# Antibody Fv variants against a carrier domain-containing protein

The target is a carrier domain-containing protein from Flavobacteriales.

Target sequence: MKIEHFCELLQQELNEKTTITPDTHFKELESYGSLSAVLVMQLVENRFDVSLNPRSFRSINTIDDLVGAIGKEKFD

Starting Fv, numbered sequentially along each chain: VH: EVQLVQSGAEVKKPGASVKVSCKASGYTETVYIDHWVRQAPGQGLEWIGGIVAVLDFTKYRRKFQGRVTMTADTSTSTVYMELSSLRSEDTAVYYCTRDKDSGGLAVMEYWGQGTLVTVSS VL: DVQVTQSPSSLSASVGDRVTITCRSSQSTPTLYGKSLLSWYLHKPGKAPQLLIYGASNRASGVPDRFSGSGSGTDFTLTISSLQPEDFATYYCLQTTPSLNTFGQGTKVEIK

The two are predicted to dock like this:
């Protein structure tokens, strides 16, 4: 999966009306909330077979941070 | 078998704070979302905010921003809601609720018994 | 913020009546896995709220099949096909977005 496509999936998952990019601080979006955190972790597990550590997720702020936590090698 | 047990009723004076606890048992998932919902006399249900304890993440409805703090102790499976600068209109029954995964959706299925908070002079 | 309005605010009905309650939001309701993030609750005085319907149309465990939900987008309906004595309560819809949860103002169903 390309990083641009991952950003599109996250935009849909978050019900975000604006374009999400790798530099977006997605946790600061008005659309982001308690359900969002669980949905992002589930999306990562389903698409990449990676179970993110919940405590590690606390330090992730951008899509680039999230990509790093998943593993850059899992992206096209 | 999942149970949410809340702390007992509280009587407070205007300007004080209240902290209500909610202890969960029988729940086996590692990531869960807890919410606080209140009902004032003669009013409907009102969502106050939510917490994802293991992620140390909170979100509050704008009306309560600045007056509410939600915290958790994951080692005891307990979540807390503290409401400060109490007014008479904060008199309500306060419920904690925890989401259940139903068909891939997180849904408020588990509810505590409620805690009456009375704010009076 | 999203506004969620139920209709009617109250109604009087007899055992055996068909009851219909509507829920309308100011913004389109999000979907996840093809299911609208709208749920329905029953609330009786002195008791905790009880989940009836999730995903707009799915009955929660143990909920009788006289309860059904439908709708999409901004307009949703809860139907009780044949009202029973235990169904006299206040009903709430709840719209869920990833960030916020918004209850309707409630519909009180009273015995006639």
């Amino acid at each position: 999966m390309k990083i641009e496509h991952f950003c599109e999936l996250l935009q849909q998952e978050l019900n975000e009306k604006t374009t999400i990019t790798p530099d977006t601080h997605f946790k600061e979006l008005e659309s982001y909330g308690s359900l969002s955190a669980v949905l992002v972790m589930q999306l990562v597990e389903n698409r990449f077979d990676v179970s993110l550590n919940p405590r590690s997720f606390r330090s992730i702020n951008t899509i680039d941070d999230l990509v790093g936590a998943i593993g850059k090698e899992k992206f096209d | 078998e999942v149970q949410l047990v809340q702390s007992g009723a509280e009587v407070k004076k205007p300007g004080a704070s209240v902290k209500v606890s909610c202890k969960a048992s029988g729940y086996t998932e590692t990531v869960y979302i807890d919410h606080w919902v209140r009902q004032a006399p003669g009013q409907g249900l009102e969502w106050i905010g939510g917490i994802v304890a293991v992620l140390d993440f909170t979100k509050y409805r704008r009306k309560f921003q600045g007056r509410v703090t939600m915290t958790a102790d994951t080692s005891t499976s307990t979540v807390y809601m503290e409401l400060s600068s109490l007014r008479s209109e904060d008199t309500a029954v306060y419920y904690c609720t925890r989401d259940k995964d139903s068909g891939g959706l997180a849904v408020m299925e588990y509810w505590g018994q409620g805690t009456l908070v009375t704010v009076s002079s | 913020d999203v506004q969620v309005t139920q209709s009617p605010s109250s109604l009087s009905a007899s055992v055996g009546d068909r009851v219909t309650i509507t829920c309308r939001s100011s913004q389109s309701t999000p979907t996840l896995y093809g299911k609208s993030l709208l749920s329905w609750y029953l609330h009786k005085p002195g008791k905790a709220p009880q989940l009836l319907i999730y995903g707009a149309s799915n009955r929660a465990s143990g909920v009788p099949d006289r309860f059904s939900g439908s709708g999409s987008g901004t307009d949703f309906t809860l139907t009780i096909s044949s009202l029973q004595p235990e169904d006299f309560a206040t009903y709430y819809c709840l719209q869920t977005t990833p960030s916020l949860n918004t209850f309707g103002q409630g519909t009180k169903v009273e015995i006639k």

All structures and binding outcomes here are computed predictions, not measurements.

## Trial 1: VH Asp101Ile

On this prediction, VH Asp101Ile makes binding much stronger than in the starting design, and it is carried forward. Neither side chain at this CDR-H3 position holds a steady contact with the target, so direct contacts do not explain the gain. One possibility is that a negative charge is unfavorable here, or that isoleucine better supports the loop's shape.

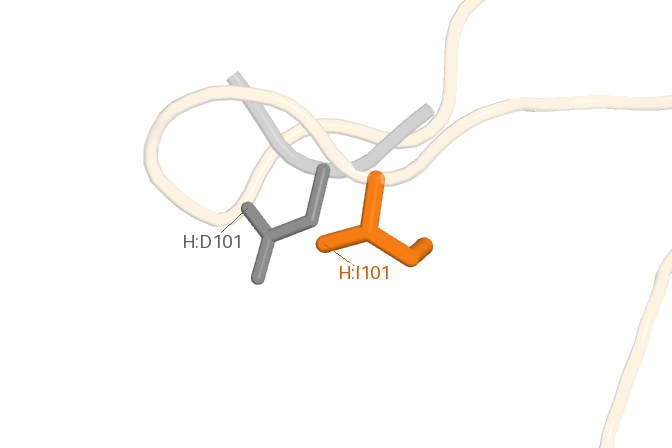
VH Asp101Ile, with the old side chain gray and the new one orange; target residues, blue in close-ups, are too distant to appear here. These views use one predicted model apiece and draw its polar contacts as dashes; some don't hold up in repeat predictions, and the text doesn't count them.

## Trial 2: VL Pro98Ser

VL Pro98Ser is a large loss for predicted binding, so proline stays. In CDR-L3, the proline rests against target Leu14, Asn15 and Leu39 and shares a backbone hydrogen bond with target Leu35. Serine keeps that bond and adds others to target Leu14, Ser31, Gly33, Ser34 and Ser36, but gives up the packing. The new bonds apparently cannot replace the ring's nonpolar surface or its rigidity.

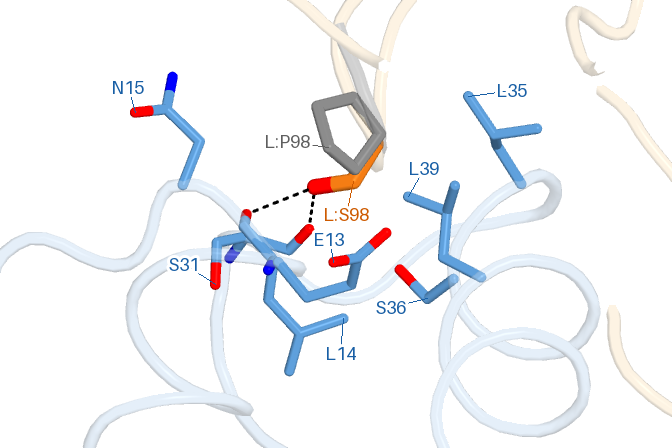
VL Pro98Ser with nearby target residues, including Leu14, Asn15, Leu35 and Leu39.

## Trial 3: VH Leu55Met/VL Pro30Tyr

The VH Leu55Met/VL Pro30Tyr variant is predicted to bind more strongly than the best design so far, and both changes are kept. In CDR-H2, methionine retains leucine's contacts with target Pro54 and Phe57 and also reaches Ala37 and Met41. In CDR-L1, proline only grazes target Asn15, whereas tyrosine lies against it and hydrogen-bonds to the backbone of target Glu13. VH Ala53 and Asp56 also gain contacts with target Arg58. This trial cannot divide the credit between the changes.

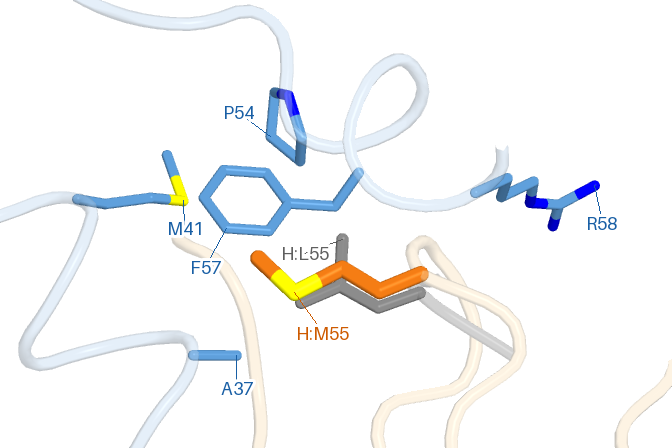
VH Leu55Met with target Ala37, Met41, Pro54, Phe57 and Arg58.

## Trial 4: VH Ile51Thr/Met55Phe

In a word, the predicted effect of VH Ile51Thr/Met55Phe is neutral, and neither change is kept. Phenylalanine covers the same target residues as methionine: Ala37, Met41, Pro54 and Phe57. VH position 51 only brushes target Ser34 with either side chain. The nonpolar patch seems to accommodate an aromatic ring, although opposing effects of the two changes cannot be excluded.

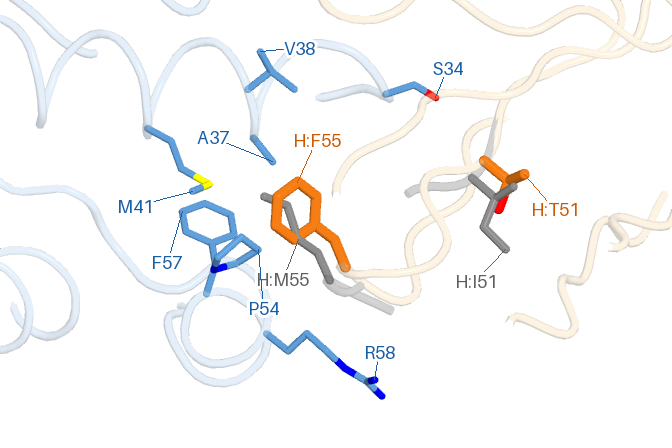
VH Ile51Thr/Met55Phe with target residues including Ser34, Met41, Pro54 and Phe57.

## Trial 5: VH Asp99Asn

As modelled, VH Asp99Asn leaves binding about the same, and aspartate stays. Neither residue engages the target steadily from this CDR-H3 position. Removing a negative charge from the loop therefore does not appear to help everywhere.

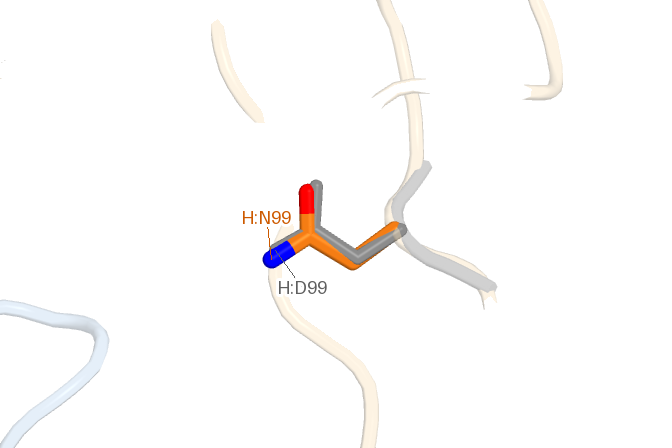
VH Asp99Asn, with no target residue near enough to be drawn.

## Trial 6: VL Thr97Val/Ser99Tyr

VL Thr97Val/Ser99Tyr is a loss for predicted binding and is set aside. Valine loses threonine's marginal contact with target Leu35, while the bulky tyrosine meets target Ser31 just as serine does. Between them, VL Pro98 gains a backbone hydrogen bond to target Ser34 but loses its packing against Asn15 and Leu39. The flanking changes may thus unseat the proline.

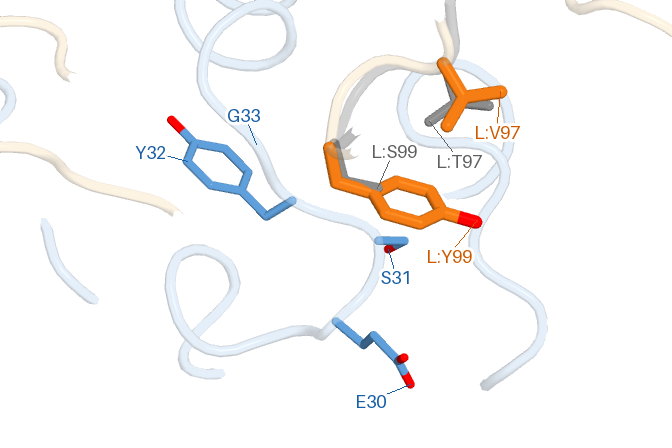
VL Thr97Val/Ser99Tyr with target Glu30, Ser31, Tyr32 and Gly33.

## Trial 7: VH Ala53Pro/VL Pro98Leu

The VH Ala53Pro/VL Pro98Leu variant is expected to bind about as strongly as the best design so far and is not adopted. VH position 53 keeps its backbone hydrogen bond to target Arg58. At VL position 98, leucine preserves the backbone bond to target Leu35 and sits against Leu14, Leu35 and Leu39, where proline meets Asn15 and Leu39. This nonpolar fit may offset losses elsewhere, including the bond from VL Tyr30 to target Glu13.

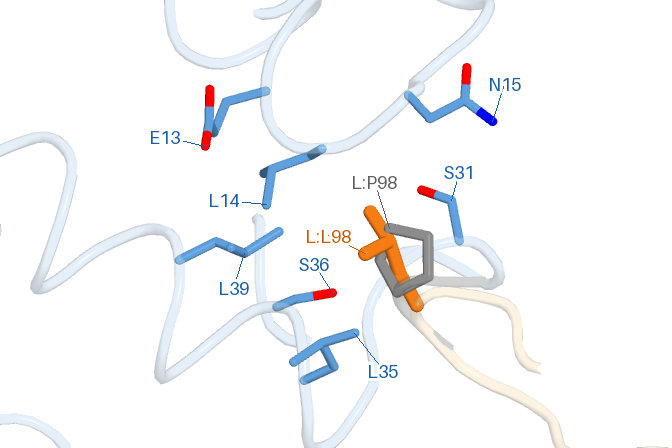
VL Pro98Leu with target residues including Leu14, Asn15, Leu35 and Leu39.

## Trial 8: VH Tyr32Asn/Met55Leu

Summed up in a word, the prediction for VH Tyr32Asn/Met55Leu is better, and both changes are carried forward. VH position 32, in CDR-H1, has no stable target contact before or after. The restored leucine keeps target Pro54 and Phe57 but releases Ala37 and Met41, and VH Ala53 and Asp56 lose target Arg58.

Meanwhile, VH Thr30 gains target Pro54, VH Val31 shifts from target Met41 to Val38, and VL Pro98 gains target Leu14. The smaller asparagine may let CDR-H1 settle differently, but neither change is tested alone.

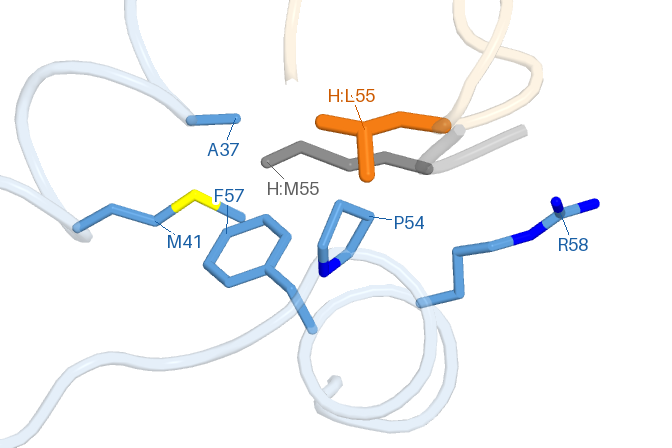
VH Met55Leu with target Ala37, Met41, Pro54, Phe57 and Arg58.

## Trial 9: VL Leu32Tyr/Pro98Met

On this prediction, VL Leu32Tyr/Pro98Met makes binding much weaker, and the pair is dropped. Tyrosine keeps leucine's contact with target Leu39 and adds a hydrogen bond to target Glu13. Methionine retains the backbone bonds and meets target Leu35 and Leu39, but loses Leu14 and Asn15. VH Lys59 also loses its hydrogen bonds to the backbone of target Glu30 and Tyr32, which suggests that the larger side chains disturb the fit beyond their own surroundings.

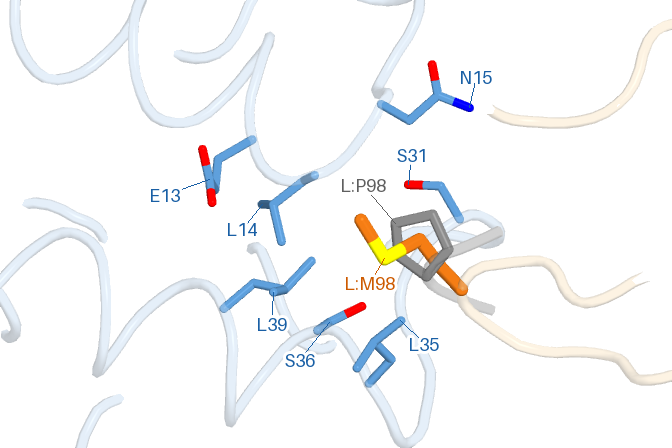
VL Pro98Met with target residues including Leu14, Asn15, Leu35 and Leu39.

## Trial 10: VH Ile101Glu

VH Ile101Glu is a loss for computed binding, so isoleucine stays. In the best design so far, isoleucine lightly touches target Val38 and Gln42. Glutamate makes no lasting contact, and VH Val31 loses target Val38. Both acidic residues tried here fare worse than isoleucine, consistent with a preference for an uncharged, nonpolar side chain.

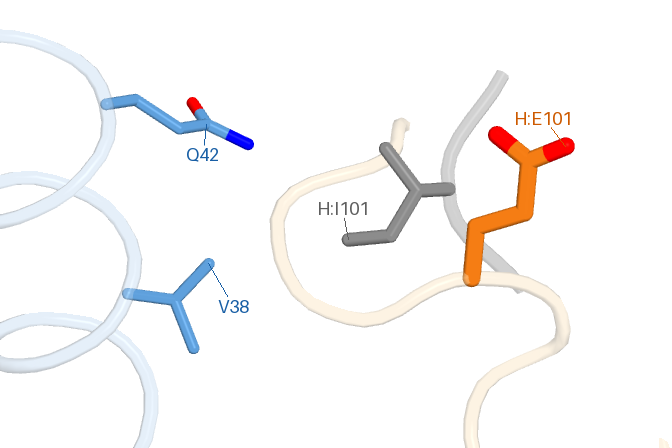
VH Ile101Glu with target Val38 and Gln42.

## Trial 11: VL Tyr30His/Tyr33Arg

The VL Tyr30His/Tyr33Arg variant is predicted to bind far less strongly than the best design so far and is discarded. Histidine reproduces tyrosine's contacts with target Glu13 and Asn15. Arginine trades a hydrogen bond to target Gln42 for a salt bridge to Glu13, and VH Asp56 gains a salt bridge to target Arg58. Such charge pairs may repay little of the cost of shedding water, but the loss cannot be assigned to either change.

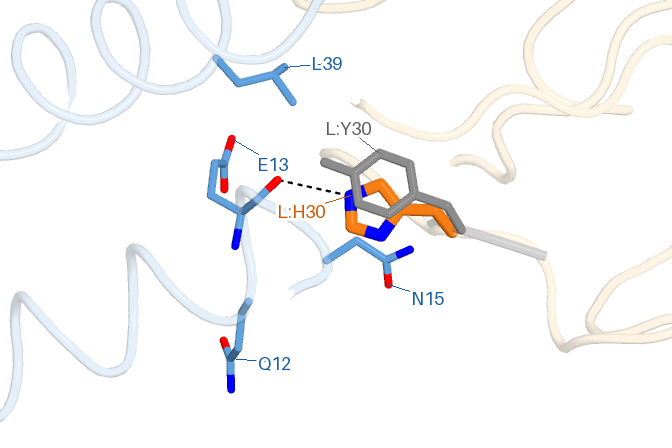
VL Tyr30His with target Gln12, Glu13, Asn15 and Leu39.

## Trial 12: VH Ile33Leu/Gly50Ala

In a word, predicted binding for VH Ile33Leu/Gly50Ala is worse, and neither change is kept. Leucine contacts target Ser34, Leu35 and Val38 as isoleucine does, and alanine, like glycine, only skims target Ser34. These unchanged contacts do not explain the result.

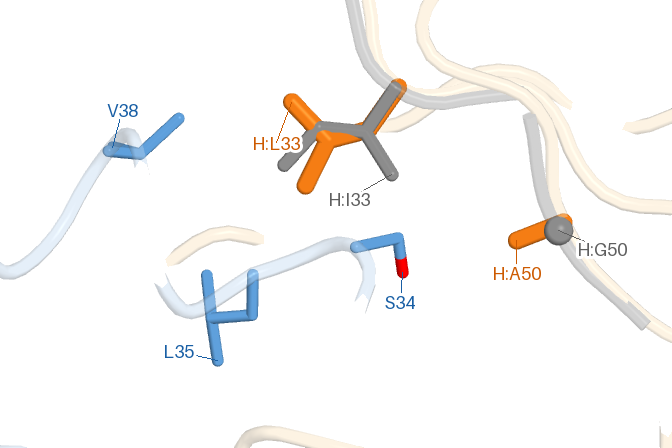
VH Ile33Leu/Gly50Ala with target Ser34, Leu35 and Val38.

## Trial 13: VH Thr30Val/Ile33Trp

As modelled, VH Thr30Val/Ile33Trp makes binding much weaker, and it is not adopted. Beforehand, threonine meets target Pro54 and isoleucine meets target Ser34, Leu35 and Val38. The variant cannot be placed reliably on the target, so its contacts are unknown. Tryptophan may be too large to fit against this helix, although the valine could contribute.

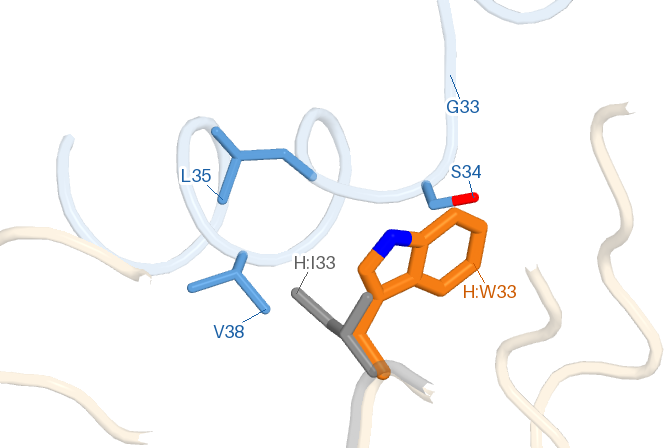
VH Ile33Trp superimposed on the earlier design's pose, with target Gly33, Ser34, Leu35 and Val38.

## Trial 14: VH Thr30Met/Ile33Asn

VH Thr30Met/Ile33Asn makes little difference to predicted binding and is not carried forward. Methionine keeps threonine's contact with target Pro54. Asparagine gives up target Leu35 and Val38 but stays against Ser34 and hydrogen-bonds to it, while VH Ala106 picks up target Leu35. The new contacts may compensate for the lost ones, so VH position 33 need not be strictly nonpolar.

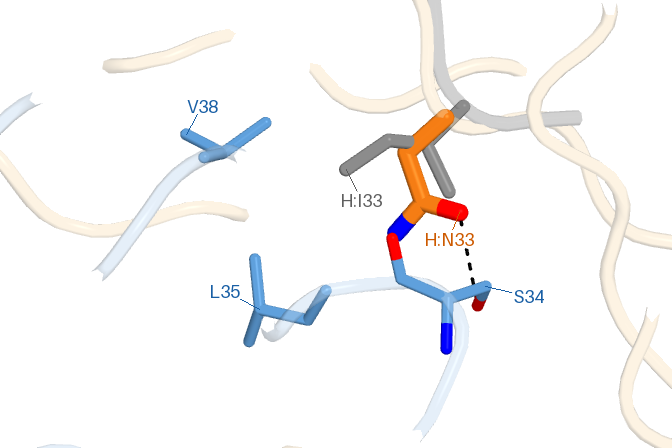
VH Ile33Asn with target Ser34, Leu35 and Val38.

## Trial 15: VL Tyr30Thr

The VL Tyr30Thr variant is expected to bind less strongly than the best design so far, and tyrosine stays. Threonine holds neither the backbone of target Glu13 nor target Asn15, probably because it is too short. Nearby, VL Leu32 moves from target Leu39 to Gln12, and VL Tyr33 loses its bond to target Gln42. This single change supports a contribution from the tyrosine itself.

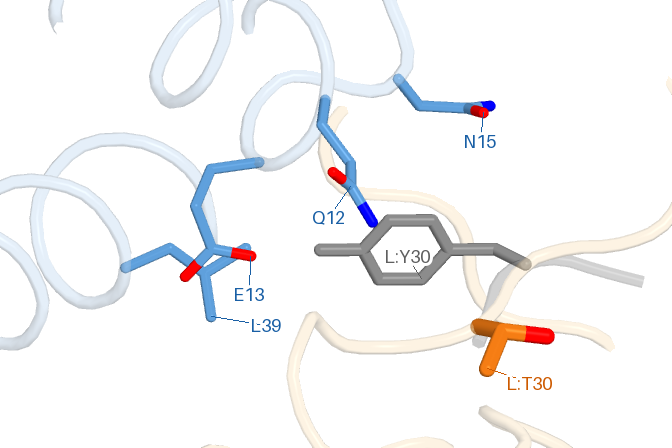
VL Tyr30Thr with target Gln12, Glu13, Asn15 and Leu39.

## Final design: VH Tyr32Asn/VH Asp101Ile/VL Pro30Tyr

The best design overall comes from trial 8. Its interface is modelled with confidence, and it is predicted to bind far more strongly than the starting design.

Final Fv: VH: EVQLVQSGAEVKKPGASVKVSCKASGYTETVNIDHWVRQAPGQGLEWIGGIVAVLDFTKYRRKFQGRVTMTADTSTSTVYMELSSLRSEDTAVYYCTRDKISGGLAVMEYWGQGTLVTVSS VL: DVQVTQSPSSLSASVGDRVTITCRSSQSTYTLYGKSLLSWYLHKPGKAPQLLIYGASNRASGVPDRFSGSGSGTDFTLTISSLQPEDFATYYCLQTTPSLNTFGQGTKVEIK

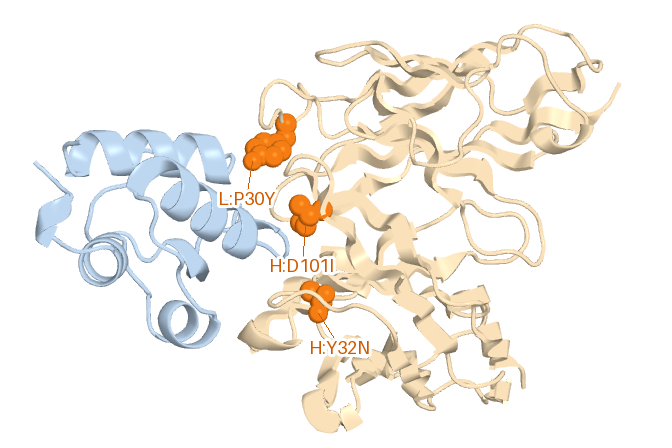
The final complex, with the target pale blue, the binder pale orange and side chains that differ from the start as orange spheres.

The predictions favor nonpolar side chains against the target's helices. VL Pro98 fits against target Leu14, Asn15 and Leu39 while its backbone bonds to Ser34 and Leu35; of its replacements, only leucine holds level, in a paired change. VH Ile33 covers target Ser34, Leu35 and Val38, where moderate size and shape seem to matter. VH Leu55 meets target Pro54 and Phe57, a patch that also appears to accept methionine or phenylalanine. VH position 101 favors isoleucine despite little direct contact.

Around these residues, the favored design makes polar contacts: VL Tyr30 with the backbone of target Glu13, VL Tyr33 with target Gln42, VH Lys59 with the backbone of target Glu30 and Tyr32, and VH Arg62 in a salt bridge with target Glu30.

The predictions disfavor an acid at VH 101, serine at VL 98 and threonine at VL 30. Paired changes also caution against tryptophan at VH 33, leucine there with alanine at VH 50, VL Leu32Tyr with Pro98Met, altering both neighbors of VL Pro98, and replacing VL Tyr30 and Tyr33 together. Added hydrogen bonds or salt bridges do not by themselves signal stronger predicted binding.